Engineer: The surface this nanobody covers, on a DUF2750 domain-containing protein from Photobacterium, spans a helical stretch, some strands and nearby loops, with acidic side chains set among hydrophobic ones.

The target sequence is: MTKLTADIQANKALFVTETQATNVVWSLRNEEGDWLSVASSEFEDSEVMPFWSNEADAKVQCADEWSEFQPSELPLDIFLEDWMITLVEDGVLVGLNWNESLEGAELEPSDVAKLYL

The starting nanobody is: EVQLLESGGGLVQPGGSLRLSCAASGFINSLNRLSWVRQAPGKGPEWVSGIDLIDGGTYYARSVEGRFTISRDNSKNTLYLQMNSLRAEDTAVYYCAKSLAFKIKSRPRRFDHRGQGTLVTVSS

In silico complex, binder last:
């Protein structure tokens, strides 16, 4: 059962709340070490790397065409510092707490850290 | 910017060993993968091995598994490929390369950082 709903702004706020409590972020990684990246639904010719604030919500997504992936965690400080810089440089957007219908916020990496101020 | 310089290639007999080095400089962080890619004469490039910087996970093409070992010396910022039990089909120019550790195939990377390569010839 997922905490995520159709309220995209609530899901984004939940991301910040849960990650501040646990200090970890979740994304999807396969056995070959590859992290999932997908085409943006909101911005033409852009790619998005999705993240979740808890394992269970990430695990929901590991079905059908994404069945090769499993939840994999990373520290919040590495996410905000190292990974956001790399994603800016490569022009990759960040997805936060996408629900079961794959609806959710897509942010520029430079804007993600602002959520934690 | 990122610079990669391969060295250690040469002529070696079948069954022999060789260690390649890649001196790396510039920005490389935990979302990156460093890889060895080779290109034999008249053929397309073939990924050989990679190491993920987030956790040090190592990966190998089936053709070299058990014979080649990738490693990294963080203190010298150097990537290595130890090649054992070399065969004639291992003859190629070997490159080191930096990429994101993503599963995407729809477009080229923004930064295609690789060196000039080092030639390995396996011949009796």
């Amino acid at each position: 059962m997922t905490k995520l709903t159709a309220d995209i702004q609530a899901n984004k706020a939940l991301f910040v709340t849960e990650t501040q409590a646990t200090n970890v972020v979740w994304s999807l990684r396969n056995e070959e070490g590859d992290w999932l990246s997908v085409a943006s639904s909101e911005f033409e010719d852009s790619e998005v790397m999705p993240f979740w604030s808890n394992e269970a919500d990430a695990k929901v997504q590991c079905a059908d065409e994404w069945s090769e992936f499993q939840p994999s965690e990373l520290p919040l400080d590495i996410f905000l510092e190292d990974w956001m810089i790399t994603l800016v440089e490569d022009g990759v957007l960040v997805g936060l707490n996408w629900n079961e219908s794959l609806e959710g916020a897509e942010l520029e990496p430079s804007d993600v850290a602002k959520l934690y101020l | 910017e990122v610079q990669l310089l391969e060295s250690g290639g040469g002529l070696v007999q079948p069954g022999g060993s060789l260690r390649l080095s890649c001196a790396a400089s510039g920005f490389i962080n935990s979302l990156n993968r460093l890889s060895w890619v080779r290109q034999a004469p008249g053929k397309g490039p073939e990924w050989v091995s990679g190491i993920d910087l987030i956790d040090g996970g190592t990966y190998y093409a089936r053709s070299v598994e058990g014979r080649f070992t990738i490693s990294r010396d963080n203190s010298k910022n150097t990537l290595y490929l130890q090649m054992n039990s070399l065969r004639a089909e291992d003859t190629a120019v070997y490159y080191c390369a930096k990429s994101l550790a993503f599963k995407i195939k729809s477009r080229p990377r923004r930064f295609d950082h690789r060196g000039q390569g080092t030639l390995v010839t396996v011949s009796s």

Analyst: All structures and binding effects here are computed, and none is measured. Numbering runs sequentially along each chain, without an antibody scheme. Every substitution is in the binder, and each variant is compared with the reference, the best design so far.

Engineer: What is the expected affinity change for F27E+L31Y?

Analyst: A decrease. In CDR1, an aromatic ring gives way to an acid and a leucine to a larger aromatic. Neither the start nor this variant is placed reliably on the target, so contacts cannot explain the loss.

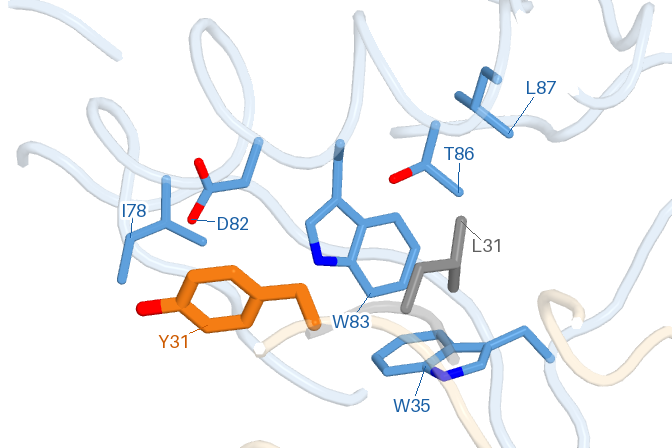
L31Y is shown near target W83, T86 and L87, with the old side chain gray, the new one orange and target residues blue. The close-ups each come from a single predicted structure, whose polar contacts are dashed; the text counts only contacts that most of the models share.

Engineer: Does Y59W+R107T raise, lower or preserve binding?

Analyst: It lowers predicted binding. CDR2 gains a bigger ring and CDR3 loses a positive charge, but how either loop meets the target is uncertain.

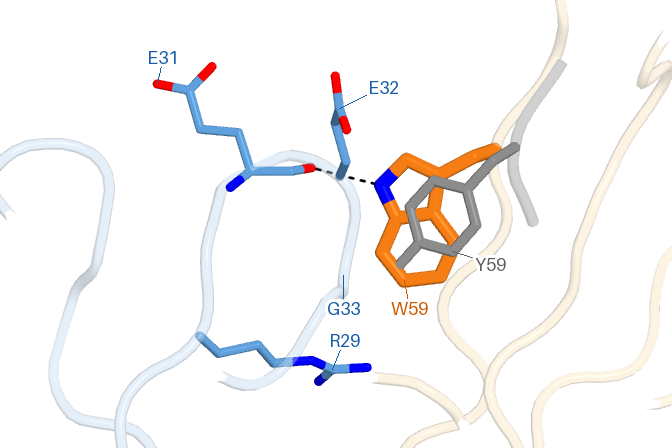
Y59W is shown with target R29, E31, E32 and G33.

Engineer: True or false: F27L+L31N+D52Y would boost affinity.

Analyst: False; predicted affinity goes down. CDR1 loses a ring at 27 and turns polar at 31, while CDR2 trades an acid for an aromatic. There is no dependable pose to interpret.

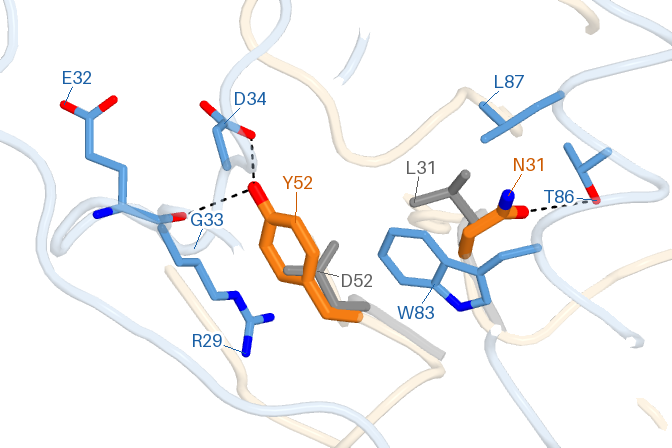
L31N and D52Y are shown with target R29, D34, W83, T86 and L87.

Engineer: Would K103R+R107F bind more weakly than the reference, or more strongly?

Analyst: More weakly, the predictions say. Within CDR3, position 103 keeps its charge and 107 becomes hydrophobic. The binder's placement stays unresolved.

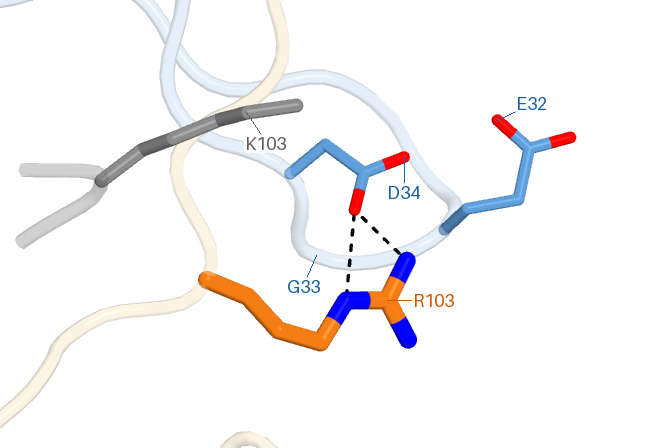
K103R is shown with target E32, G33 and D34, the old binder laid onto the new pose.

Engineer: What affinity change is expected from N32Y?

Analyst: A decrease. Replacing this small CDR1 amide with a phenol ring is unfavorable in the starting sequence, though no trustworthy contacts show why.

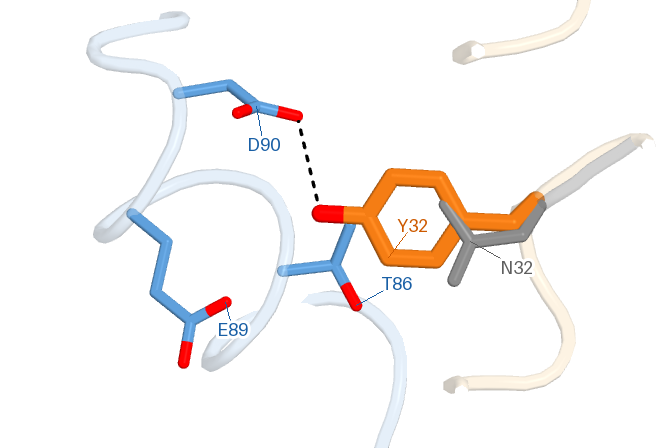
N32Y is shown with target T86, E89 and D90.

Engineer: Is binding raised, lowered or preserved by S30F+D52E+A101F?

Analyst: Lowered, as modelled. Small residues in CDR1 and CDR3 become bulky rings, and the CDR2 acid lengthens. The pose remains unsettled, and the effects cannot be separated.

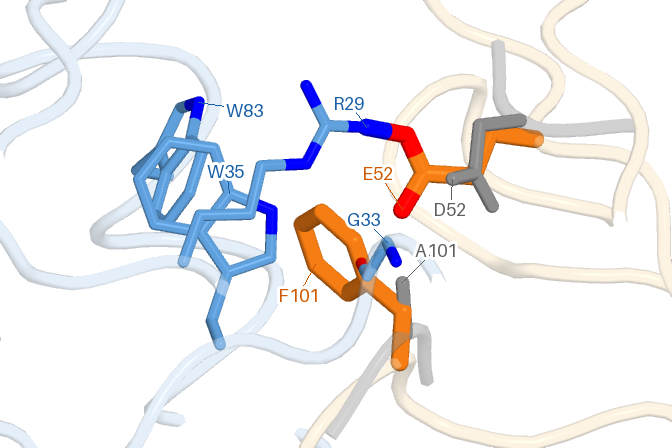
A101F and D52E are shown with target R29, G33, W35 and W83.

Engineer: True or false: S30Y+K103R+R107Y would increase affinity.

Analyst: False; computed affinity falls. Tyrosines in CDR1 and CDR3 could offer both ring surface and hydrogen bonds, yet together with the arginine they yield no well-defined complex.

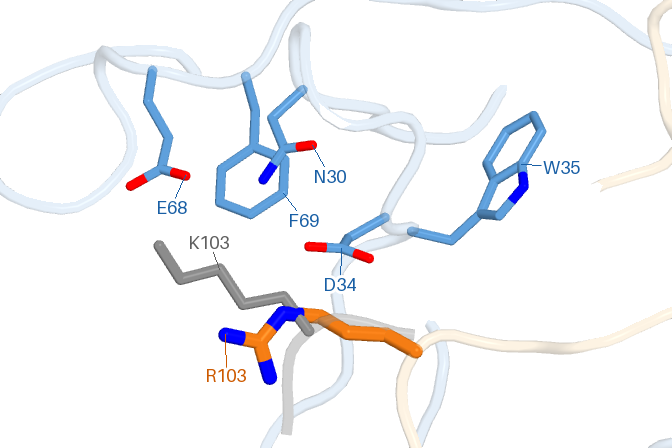
K103R is shown with target N30, D34, W35, E68 and F69.

Engineer: Would F27M+D55N+R110K be a weaker binder or a stronger one?

Analyst: Weaker, by prediction. These are fairly mild exchanges: a flexible hydrophobic residue in CDR1, a neutralized acid in CDR2 and a different base in CDR3. Their contacts are unknown.

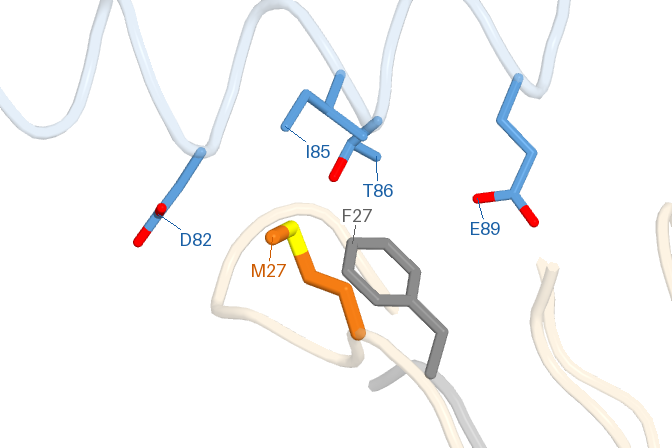
F27M is shown with target D82, I85, T86 and E89.

Engineer: How is affinity expected to change with D52Q+A101W?

Analyst: It decreases. CDR2 loses a negative charge and CDR3 gains a large indole, still without a credible arrangement on the target.

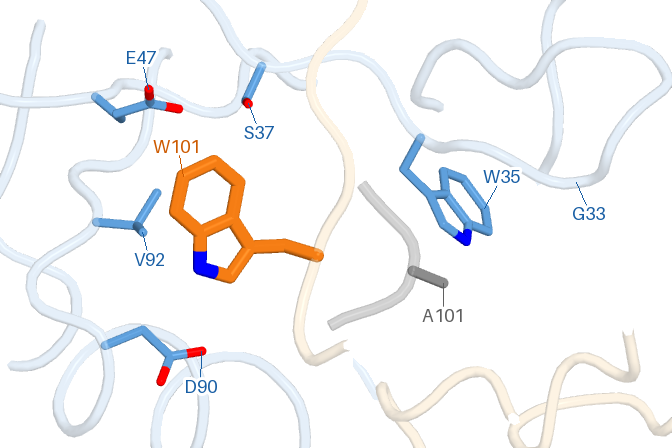
A101W is shown with target W35, S37, E47, D90 and V92.

Engineer: Tell me whether D55S+Y59V raises, lowers or preserves binding.

Analyst: It lowers modelled binding. Both CDR2 side chains shrink, shedding a charge and a ring, but the geometry is too uncertain to identify any lost interaction.

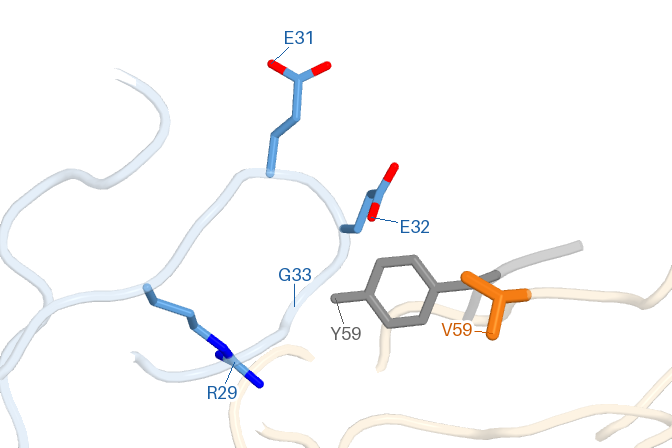
Y59V is shown with target R29, E31, E32 and G33.

Engineer: True or false: L31R would improve affinity.

Analyst: False; predicted affinity drops. A positive charge at this CDR1 position does not help, despite the target's many acids. No reliable pose supplies a reason, and the start remains the reference.

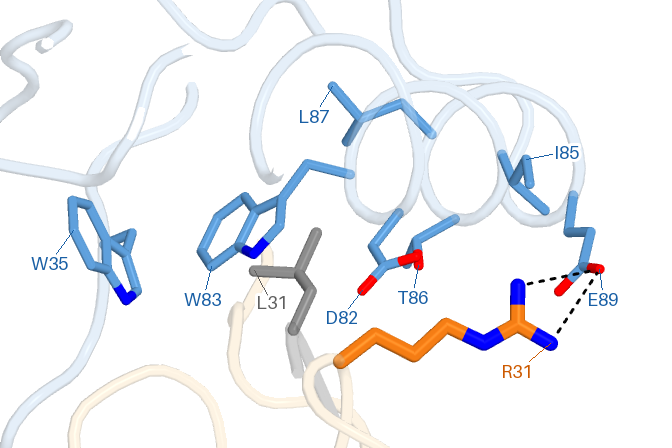
L31R is shown with target D82, W83, T86, L87 and E89.

Engineer: Would A101P+K103F+I104S bind more weakly or more strongly?

Analyst: Far more strongly, by prediction, and it becomes the reference. The previously unplaced binder now has a well-defined pose. In CDR3, P101 forms a backbone-to-backbone hydrogen bond with target W35. F103 pairs its backbone with those of target W35 and S37 and rests against target F69, while S104 hydrogen-bonds to target E47.

This suggests that CDR3 lies along a target strand. Proline may restrain the loop, phenylalanine offers an aromatic partner, and serine's hydroxyl suits an acid better than isoleucine would. The substitutions arrive together, so none earns individual credit.

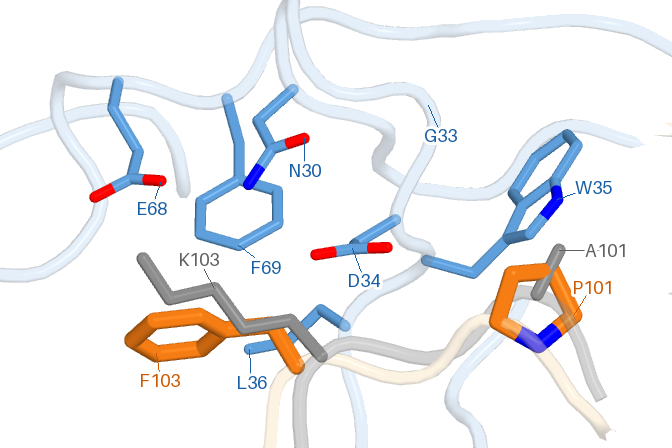
K103F and A101P are shown with target D34, W35, L36 and F69.

Engineer: What is the expected affinity change for L31W+F103R?

Analyst: A large decrease. In the reference, binder L31 nestles against W83, T86 and L87 on the target helix, and binder F103 meets the strand and target F69. The variant loses that clear pose. Tryptophan may crowd the helix, or arginine may substitute poorly for the ring, or both.

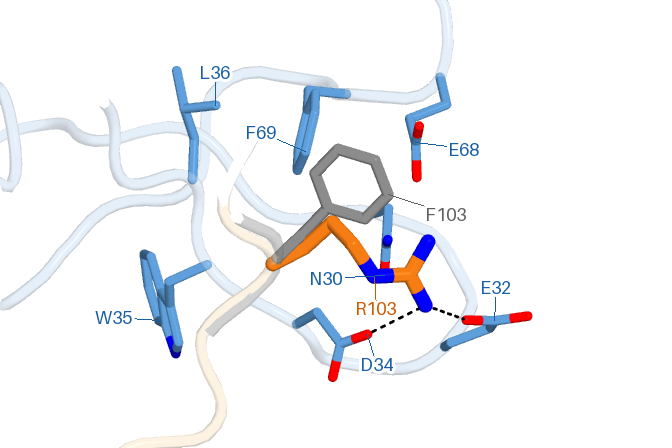
F103R is shown with target D34, W35, E68 and F69.

Engineer: Does F102H raise, lower or preserve binding?

Analyst: It sharply lowers predicted binding. F102, in the binder's CDR3, sits against target W35, S37, M49, L87 and V92, a mostly hydrophobic patch where strands and helix meet. With histidine, the placement becomes unreliable. A polar ring is probably costly to bury there.

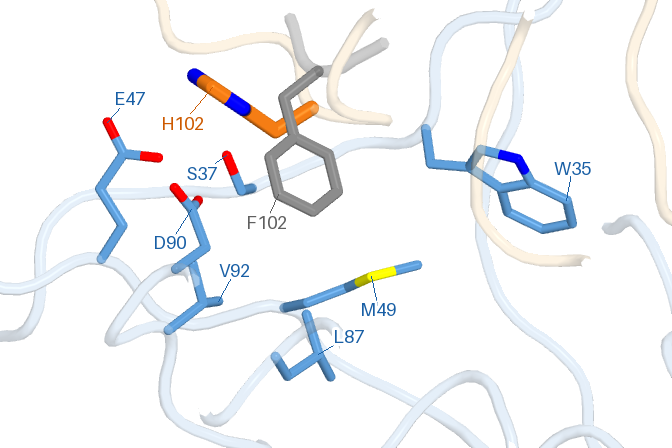
F102H is shown with target W35, S37, M49, L87 and V92.

Engineer: True or false: F102L would boost affinity.

Analyst: True, predicted affinity goes up, and this variant is the new reference. Leucine keeps the contacts with target W35, S37, M49 and V92 but no longer reaches target L87. Taken with histidine, this suggests the patch needs a nonpolar side chain, which need not be aromatic. Leucine may fit more easily, though the contacts alone do not explain the gain.

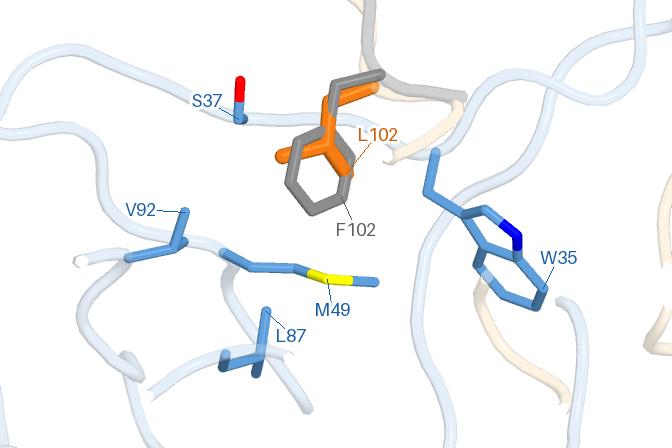
F102L is shown with target W35, S37, M49, L87 and V92.

Engineer: Would K98S+R109L bind more weakly than the reference, or more strongly?

Analyst: More weakly, as computed, so it is set aside. In CDR3, K98 only grazes target E89, whereas R109 forms a salt bridge with target D34. Neither replacement holds a lasting contact. Losing that bridge plausibly contributes, and a new one between binder R107 and target D90 apparently fails to compensate.

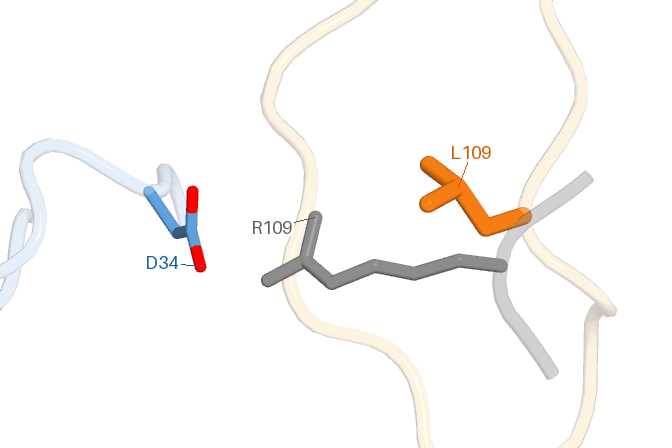
R109L is shown with target D34.

Engineer: What affinity change is expected from N29Q+N32Y?

Analyst: An increase, and both CDR1 substitutions are kept. Binder N29 touches target D82 and hydrogen-bonds to its backbone and to target T86. Q29 gives up those bonds and lies against target D82 and I85. Where binder N32 merely brushes target T86, Y32 leans on it and hydrogen-bonds to target E89. Binder S30 also gains hydrogen bonds to target D82.

The longer side chains may seat the loop better along the helix. N32Y alone ranks below the starting design, so its value may depend on Q29, the altered CDR3, or both.

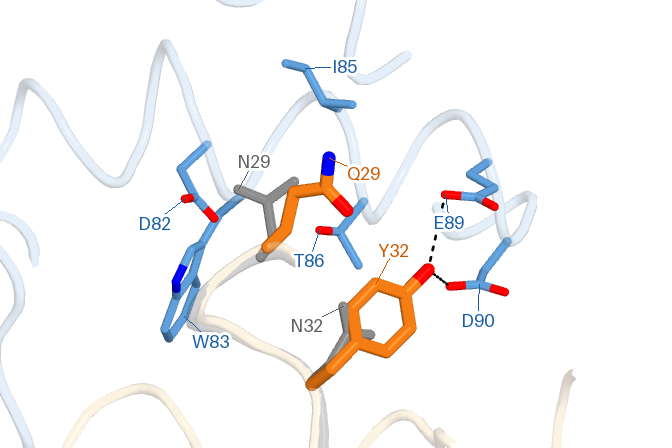
N29Q and N32Y are shown with target D82, I85, T86 and E89.

Engineer: Which design ranks highest overall?

Analyst: The one carrying N29Q+N32Y+A101P+F102L+K103F+I104S. It ranks far above the start and has a confidently predicted interface.

Its sequence is: EVQLLESGGGLVQPGGSLRLSCAASGFIQSLYRLSWVRQAPGKGPEWVSGIDLIDGGTYYARSVEGRFTISRDNSKNTLYLQMNSLRAEDTAVYYCAKSLPLFSKSRPRRFDHRGQGTLVTVSS

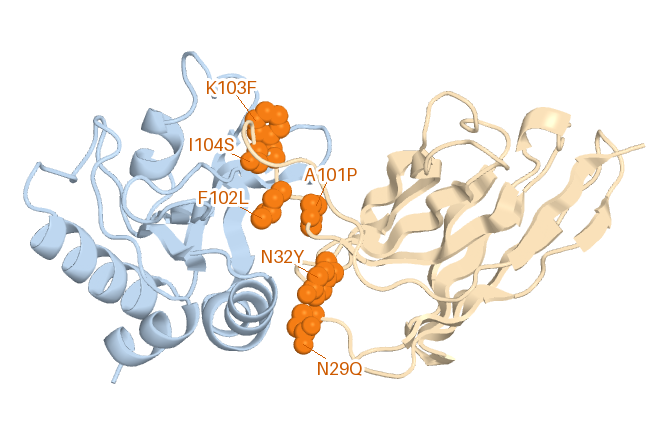
The whole final complex is shown with the target pale blue, the binder pale orange and side chains that differ from the start as orange spheres.

Engineer: What does this target want from a binder?

Analyst: The predictions favor a CDR3 whose backbone pairs with the target strand at W35 and S37. The preferred run is proline at 101, a nonpolar residue at 102 with leucine ahead of phenylalanine, an aromatic at 103 beside target F69, and a small hydrogen-bonding residue at 104 facing target E47.

Along the target helix, they favor a CDR1 combining close packing with hydrogen bonds: Q29, S30, a medium-sized hydrophobic L31, and Y32 reaching target E89.

Complementary charges complete the modelled interface. Binder R33 and R109 pair with target D34, binder K105 with target E65, and binder D52 and D55 with target R29, although no variant isolates any of these bridges.

The predictions argue against histidine at 102, against combining extra bulk at 31 with a charge at 103, and against removing the bases at 98 and 109 together. They also give no support to simply scattering large aromatics over the loops: the favored rings belong to designs whose CDR3 backbone is paired with the target.